# Mutations in a minibinder against a helix-hairpin-helix protein

The target was a helix-hairpin-helix domain-containing protein from a Gammaproteobacteria bacterium, and the binder was a helical minibinder of 94 residues.

Target sequence, possibly one domain of the full protein: MKLISQSAVLATFLFSATLNASPVNINTASASDIAKSLSGIGMSKAQQVVKYRQKNGNFQNAADIVLVKGIGSSTYEKNKADILIK

Starting binder: NKKMLKRYRRIVRYAERFIKRVEQMQNGGDDDAEMAQLKRRMKKVIEKMKDSIEIVEQNPDDEEEVKNLKIYNPILRRFVRRLRRLRRRRRRRQ

Predicted complex (target, then binder):
Amino acid sequence: MKLISQSAVLATFLFSATLNASPVNINTASASDIAKSLSGIGMSKAQQVVKYRQKNGNFQNAADIVLVKGIGSSTYEKNKADILIK
Amino acid sequence: NKKMLKRYRRIVRYAERFIKRVEQMQNGGDDDAEMAQLKRRMKKVIEKMKDSIEIVEQNPDDEEEVKNLKIYNPILRRFVRRLRRLRRRRRRRQ
């Protein structure tokens, strides 16, 4: 009983730890998807992300998003687990 | 913080001088697209680092701007290394 109960709790906890919000690839996703996926990044800032990569090329690291106008370290730190580049 | 700011000022100055050297060697600005994009990215990071350095200099307890510098520094160093690689590649072709 204990081992089965402990394993069921662990498996349930691991499934619950999988994110509801989809991580988003900032090199390929639309502005709409970026805005839906990242906290503190609305449509205007998401459009700036897309404009930045179109003008400057793909992001090489997730942290490079801070180079986008209106996105600073607080927004990056809040979202860094959800910011994908590949 | 004084030693940290001194190191950040040093990398910024180095990166600015390196960009100028690369631009002077091009004789009329015949850049490939990769080098032009990289120089633009470097100038943006340099601008952000200079602004953050000035704020931290005036407000040493500004944790947000210190965190910004800690994020900007490795970005700038990576761009410097990449620009150095592109310059070597271009030199071999000439």

The site on the target comprised the helical residues Tyr52, Lys55, Asn56, Ala63, Asp64, Val66, Leu67, Ser73 and Ser74, and the loop residues Gly57, Asn58, Gln60, Asn61, Val68 and Gly72. All structures and effects below were computational predictions, and none was confirmed by experiment. Each mutant was made from the best design so far and compared with it.

## I71L

In binder helix 3, I71L was predicted to be beneficial. The starting design could not be placed reliably on the target, whereas the mutant docked with Leu71 against target Val66 and Ser73. Leucine branches farther from the backbone than isoleucine and suits helices better, either of which may have helped. The mutation was kept.

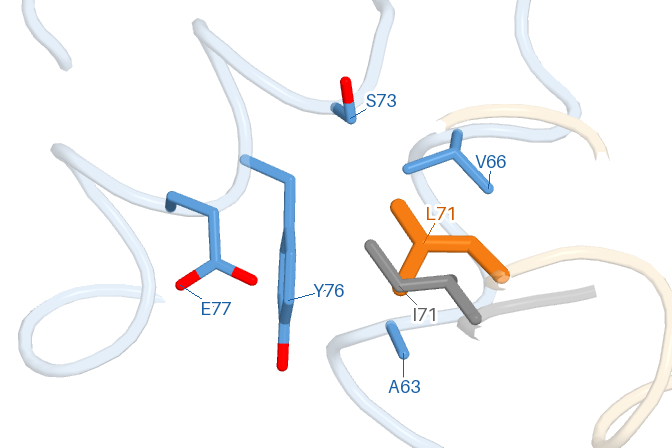
I71L, with the old side chain in gray, the new one in orange and target residues, including Val66, Ser73 and Tyr76, in blue. The close-ups each come from a single predicted structure, whose polar contacts are dashed; the text follows the consensus of the predictions, so the two can differ.

## E64D + I75L

This pair in helix 3 was predicted to be strongly deleterious and was discarded. Binder Glu64 had hydrogen-bonded to target Ser73 and Ser74, while Ile75 had rested against target Asp64 and Leu67. The mutant had no dependable placement at all. Aspartate may have been too short to reach the serines, or leucine the wrong shape for its patch, but neither was tested alone.

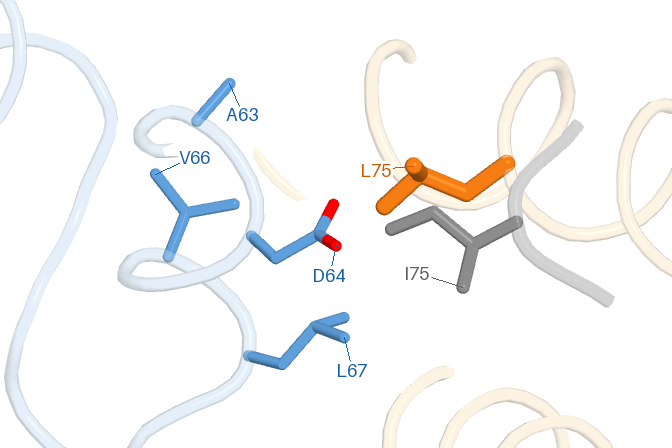
I75L beside target Ala63, Asp64, Val66 and Leu67.

## R41Q

A strongly beneficial effect was predicted for R41Q, in helix 2. Binder Arg41 had hydrogen-bonded to the backbone of target Asn56 and Asn58 and leaned on Gln60. Glutamine kept only the Asn56 bond, and binder Gln37 came to lie against Asn56 too. Binder Leu71 and Tyr72 lost contact with target Val66 and Leu67, respectively. These changes did not readily explain so large a gain, although a shorter, uncharged side chain may have fitted the loop better. R41Q was carried forward.

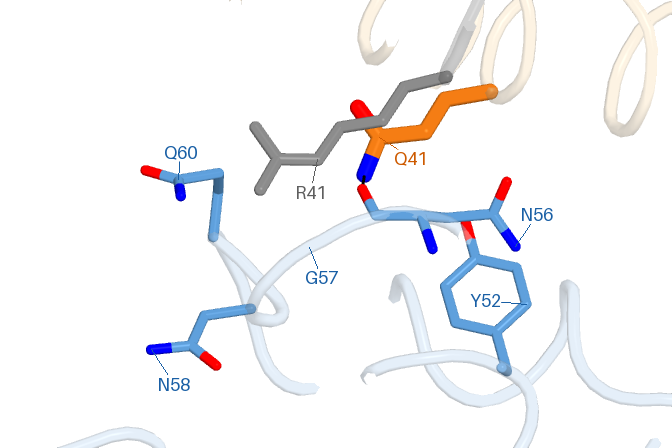
R41Q with target Tyr52, Asn56, Gly57, Asn58 and Gln60.

## K44I

One turn along helix 2, K44I was predicted to be beneficial and was retained. Binder Lys44 had only grazed target Leu67, but isoleucine settled against target Tyr52 and Asn56. A compact hydrophobic side chain probably covered the tyrosine ring better than a flexible, charged one.

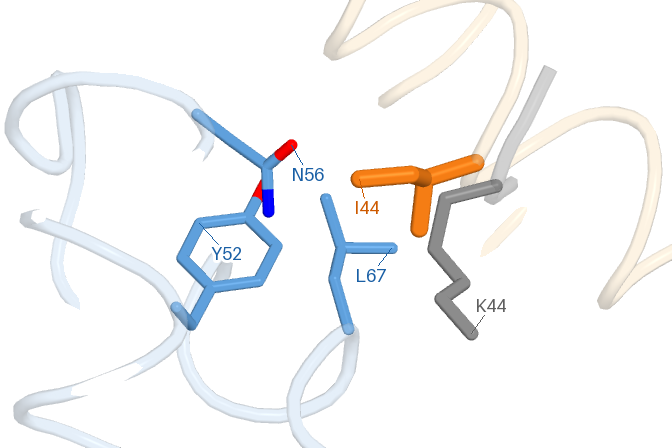
K44I near target Tyr52, Asn56 and Leu67.

## Q37G + L71F

Together, Q37G in helix 2 and L71F in helix 3 were predicted to be deleterious. Binder Gln37 had lain against target Gly57, whereas glycine only brushed Asn56. Phe71 kept leucine's contacts with target Ser73 and Tyr76 and added Ala63 and Val66. However, hydrogen bonds disappeared from binder Gln41 to the target Asn58 backbone, and from binder Glu64 to target Ser73 and the Ser74 backbone. The ring may have displaced the helices, or glycine may have loosened helix 2. Neither mutation was kept.

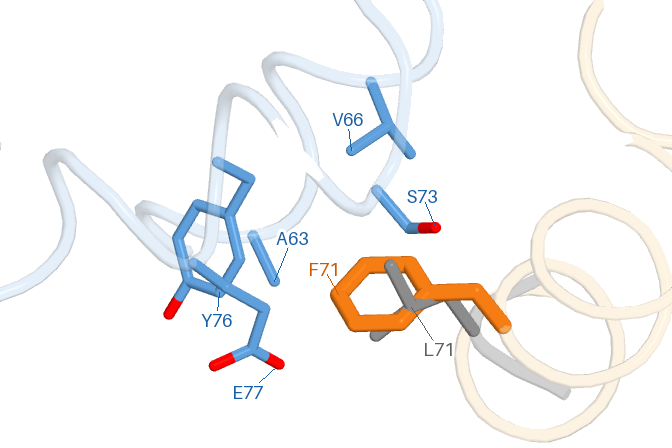
L71F among target Ala63, Val66, Ser73, Tyr76 and Glu77.

## N68F

N68F, in helix 3, was predicted to be strongly deleterious and was dropped. Binder Asn68 had hydrogen-bonded to both the backbone and side chain of target Ser73. Phenylalanine still touched that serine but had no polar group to replace those bonds. Helix 2 also lost contacts with target Asn56, Gly57 and Asn58, suggesting that the small amide had helped to position the whole binder.

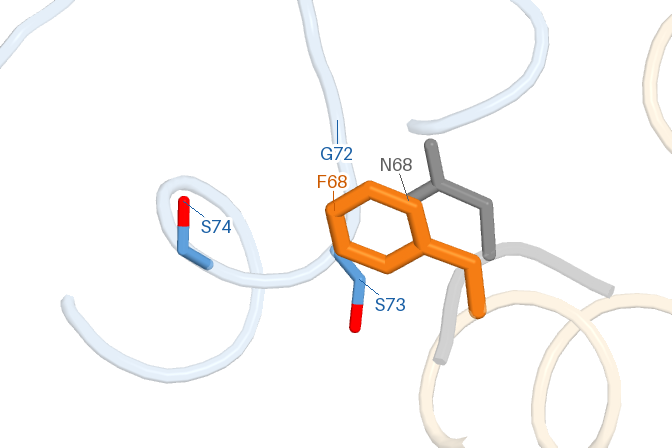
N68F next to target Gly72, Ser73 and Ser74.

## Q37K + L71R

The prediction for Q37K + L71R was neutral. Binder Lys37 merely skimmed target Asn56 and Gly57. Arg71 lay along target Val66 and Tyr76 and formed a salt bridge with Glu77, while binder Glu64 lost its hydrogen bond to target Ser73. Arginine's aliphatic stem may have stood in for leucine, but the pair brought no net gain and was not adopted.

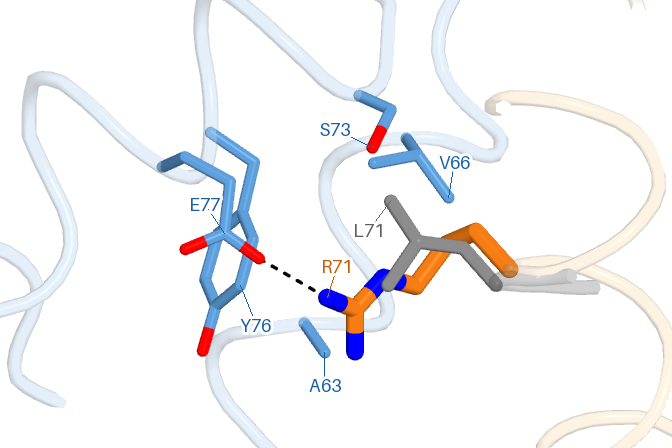
L71R with target Val66, Ser73, Tyr76 and Glu77.

## Q37T

On its own, Q37T was predicted to be neutral. Threonine replaced glutamine's packing against target Gly57 with glancing contacts to Asn56 and Gly57, suggesting that this packing contributed little. The binder kept Gln37.

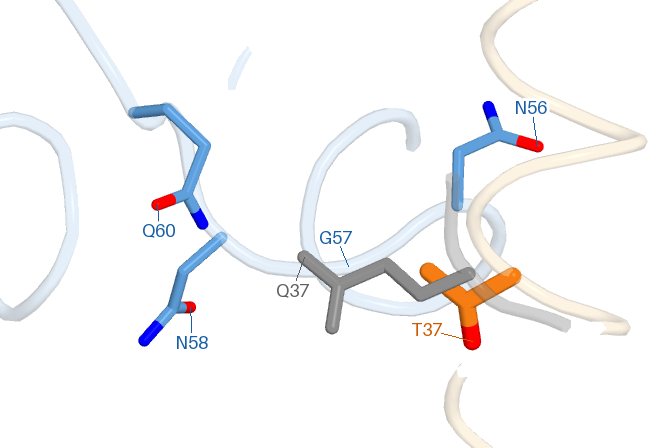
Q37T beside target Asn56, Gly57, Asn58 and Gln60.

## R40N

R40N, in helix 2, was also predicted to be neutral. Binder Arg40 had hydrogen-bonded to the backbone of target Lys55, whereas the shorter asparagine scarcely reached Asn56. Bonds from binder Gln41 to target Asn58 and from binder Arg82 to target Gln60 were lost as well. Such bonds may have been worth little because water could replace them. Arg40 stayed.

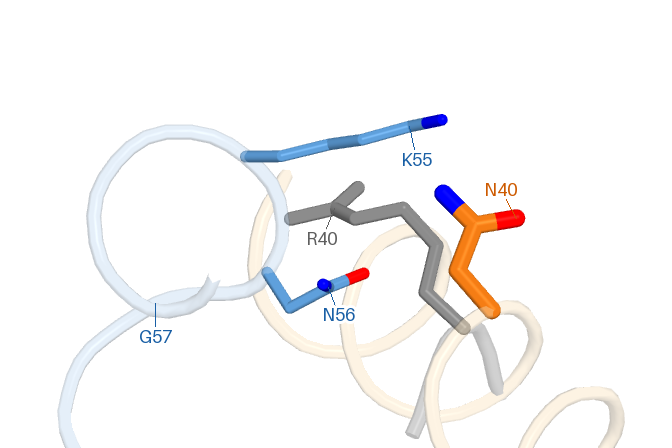
R40N near target Lys55, Asn56 and Gly57.

## E64K + N68R

These helix 3 mutations were predicted to be deleterious and were rejected. Binder Glu64 had hydrogen-bonded to target Ser73 and Ser74, and Asn68 to Ser73. Lys64 made only marginal contact with Ser73, as did Arg68 with Gly72 and Ser73. Long, positively charged side chains seemed poorly matched to the start of this target helix, where exposed backbone amides generally favor hydrogen-bond acceptors. Each mutation's share remained unknown.

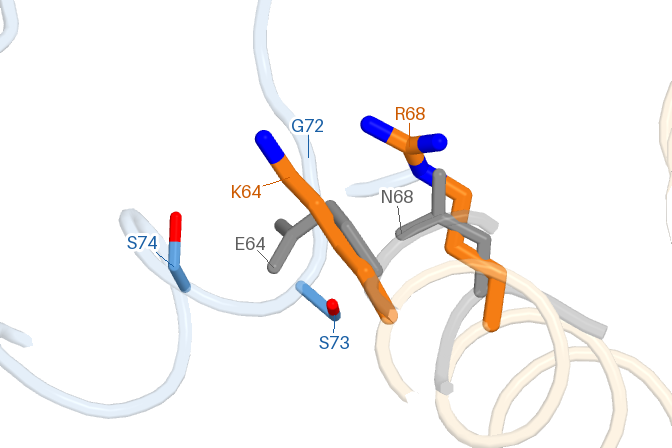
E64K + N68R with target Gly72, Ser73 and Ser74.

## R78H

Farther along helix 3, a neutral effect was predicted for R78H. Histidine preserved arginine's hydrogen bond to target Asn61 but gave up the packing there and the salt bridge to target Asp64. New contacts from binder Gln41, Leu71 and Ile75 to target Gly57, Val66 and Ala63, respectively, may have compensated. The best design so far was unchanged.

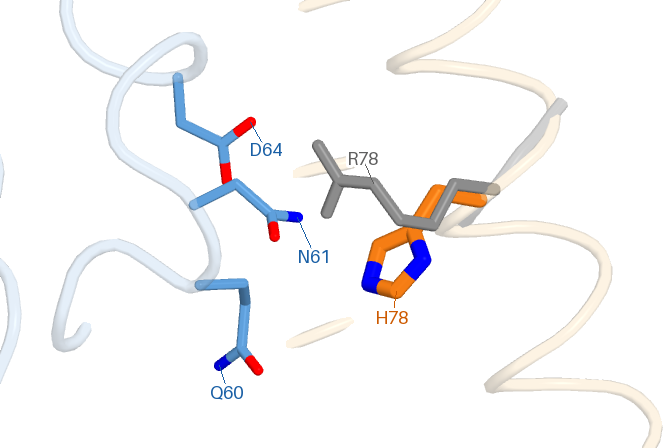
R78H beside target Gln60, Asn61 and Asp64.

## Q37N + K67D

Combining Q37N in helix 2 with K67D in helix 3 was predicted to be beneficial, and both were kept. Binder Asn37 rested against target Asn56 as well as Gly57, while Asp67, like the lysine before it, hardly touched target Ser73. Binder Arg40 gained packing against target Asn56, and Gln41 exchanged its bond to the target Asn58 backbone for one to Tyr52. Binder Ile44 lost contact with Asn56, and Glu64 lost its bond to Ser73. A closer fit at position 37 or the reduced positive charge of this very basic binder could have helped, but the two were not separated.

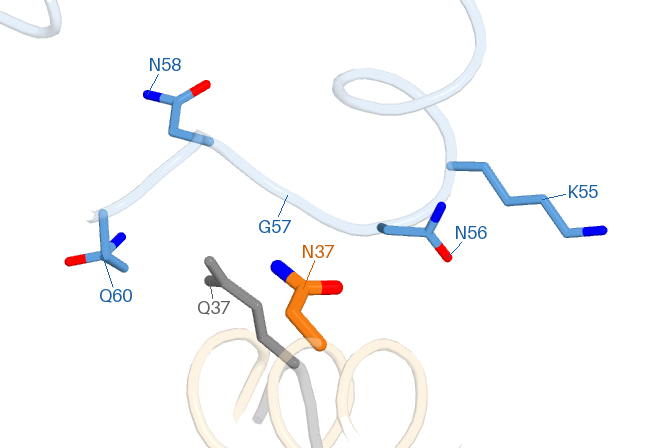
Q37N with target Lys55, Asn56, Gly57, Asn58 and Gln60.

## L71F

Made alone, L71F was predicted to be strongly deleterious. Binder Leu71 had sat against target Ser73 and Tyr76, but the mutant docked differently, with Phe71 on target Leu67, Val68 and Lys69. The rigid ring was probably hard to accommodate in the previous arrangement, consistent with the Q37G + L71F result. The mutation was discarded.

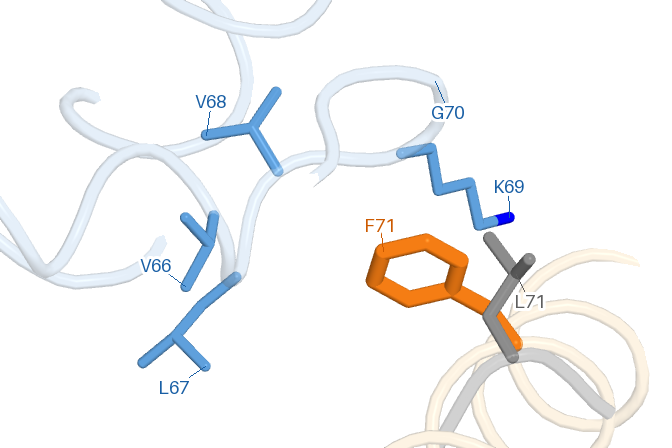
L71F, with the old binder laid onto the new pose, near target Val66, Leu67, Val68, Lys69 and Gly70.

## L71S + F79K

In helix 3, L71S + F79K was predicted to be beneficial and was carried forward. Binder Ser71 gave up leucine's packing and only lightly touched target Val66 and Ser73. Where Phe79 had lain against target Asp64 and Leu67, Lys79 formed a salt bridge with Asp64 and a hydrogen bond to Gln60. Binder Gln41 switched back from target Tyr52 to the Asn58 backbone, and Ile44 replaced Arg40 against target Asn56. Giving the aspartate a charged partner was a plausible source of the gain, although reduced bulk at position 71 may also have mattered.

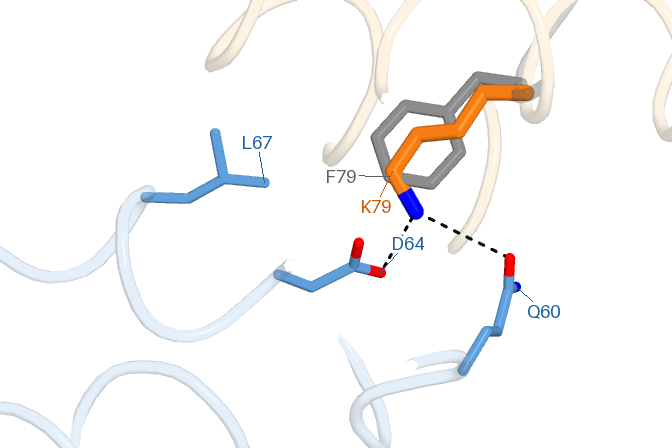
F79K with target Gln60, Asp64 and Leu67.

## L38R

A strongly deleterious effect was predicted for L38R, in helix 2. Both leucine and arginine made only faint contact with target Gln60, so the direct contact did not explain it. Nearby, binder Asn37 lost its packing against target Asn56 and Gly57, and Arg40 traded its bond to the target Lys55 backbone for contact with Asn56. Leucine may have helped to hold this part of the helix in place, and it was retained.

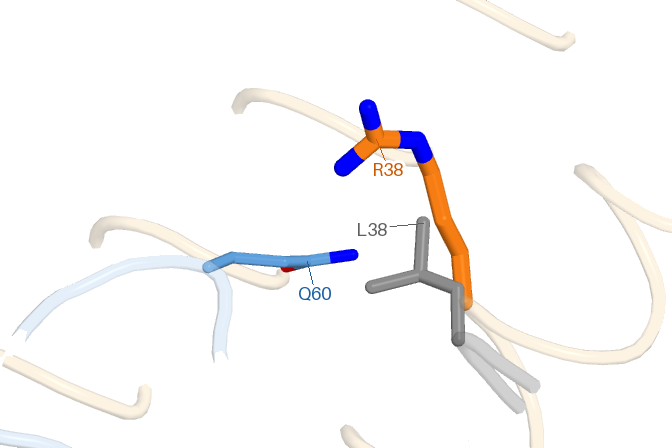
L38R beside target Gln60.

## R89E

Near the end of helix 3, R89E was predicted to be neutral and was not adopted. Neither side chain made lasting contact with the target, which probably explained why reversing the charge mattered so little.

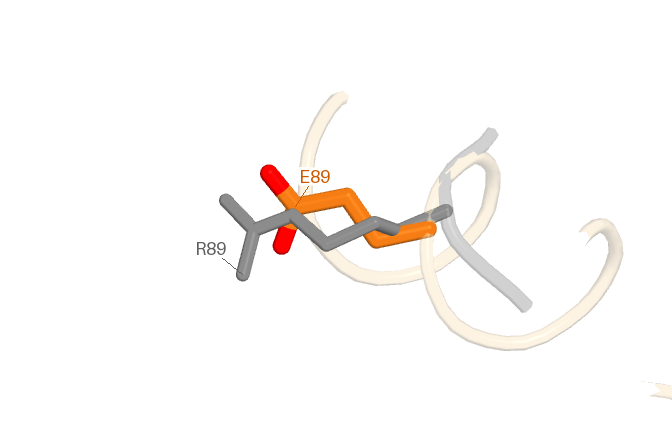
R89E, with no target residue close enough to be drawn.

## The resulting design

The best design overall came from the L71S + F79K mutant and carried Q37N + R41Q + K44I + K67D + I71S + F79K relative to the start. Together these mutations were predicted to be strongly beneficial, and the interface was modelled with confidence.

Final binder: NKKMLKRYRRIVRYAERFIKRVEQMQNGGDDDAEMANLKRQMKIVIEKMKDSIEIVEQNPDDEEEVDNLKSYNPILRRKVRRLRRLRRRRRRRQ

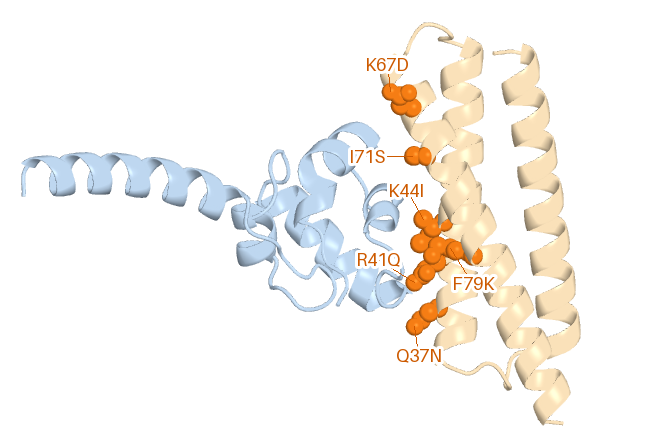
The final complex, with the target in pale blue, the binder in pale orange and side chains that differ from the start as orange spheres.

## What the predictions favored

On binder helix 2, the predictions favored uncharged amides along the target's Asn56 to Asn58 stretch: Gln41 bonding to the backbone and, less certainly, Asn37 packing beside it. They also favored hydrophobic Ile44 against target Tyr52. Target Leu67 was covered by binder Val45, Lys48, Tyr72 and Ile75, although none of these was mutated alone.

On helix 3, the favored arrangement had a small hydrogen-bonding residue, Asn68, at target Ser73 and a positive one, Lys79, at target Asp64 and Gln60. Lys79 was tested only with Ser71, and Asp67 only with Asn37. Binder positions 40, 78 and 89 each tolerated the one substitution tried.

The predictions argued against phenylalanine at binder positions 68 and 71, arginine at 38 and 41, and the pairs E64D + I75L and E64K + N68R. Overall, they favored hydrophobic packing around target Tyr52 and Leu67, flanked by polar side chains sized to reach their partners without crowding them.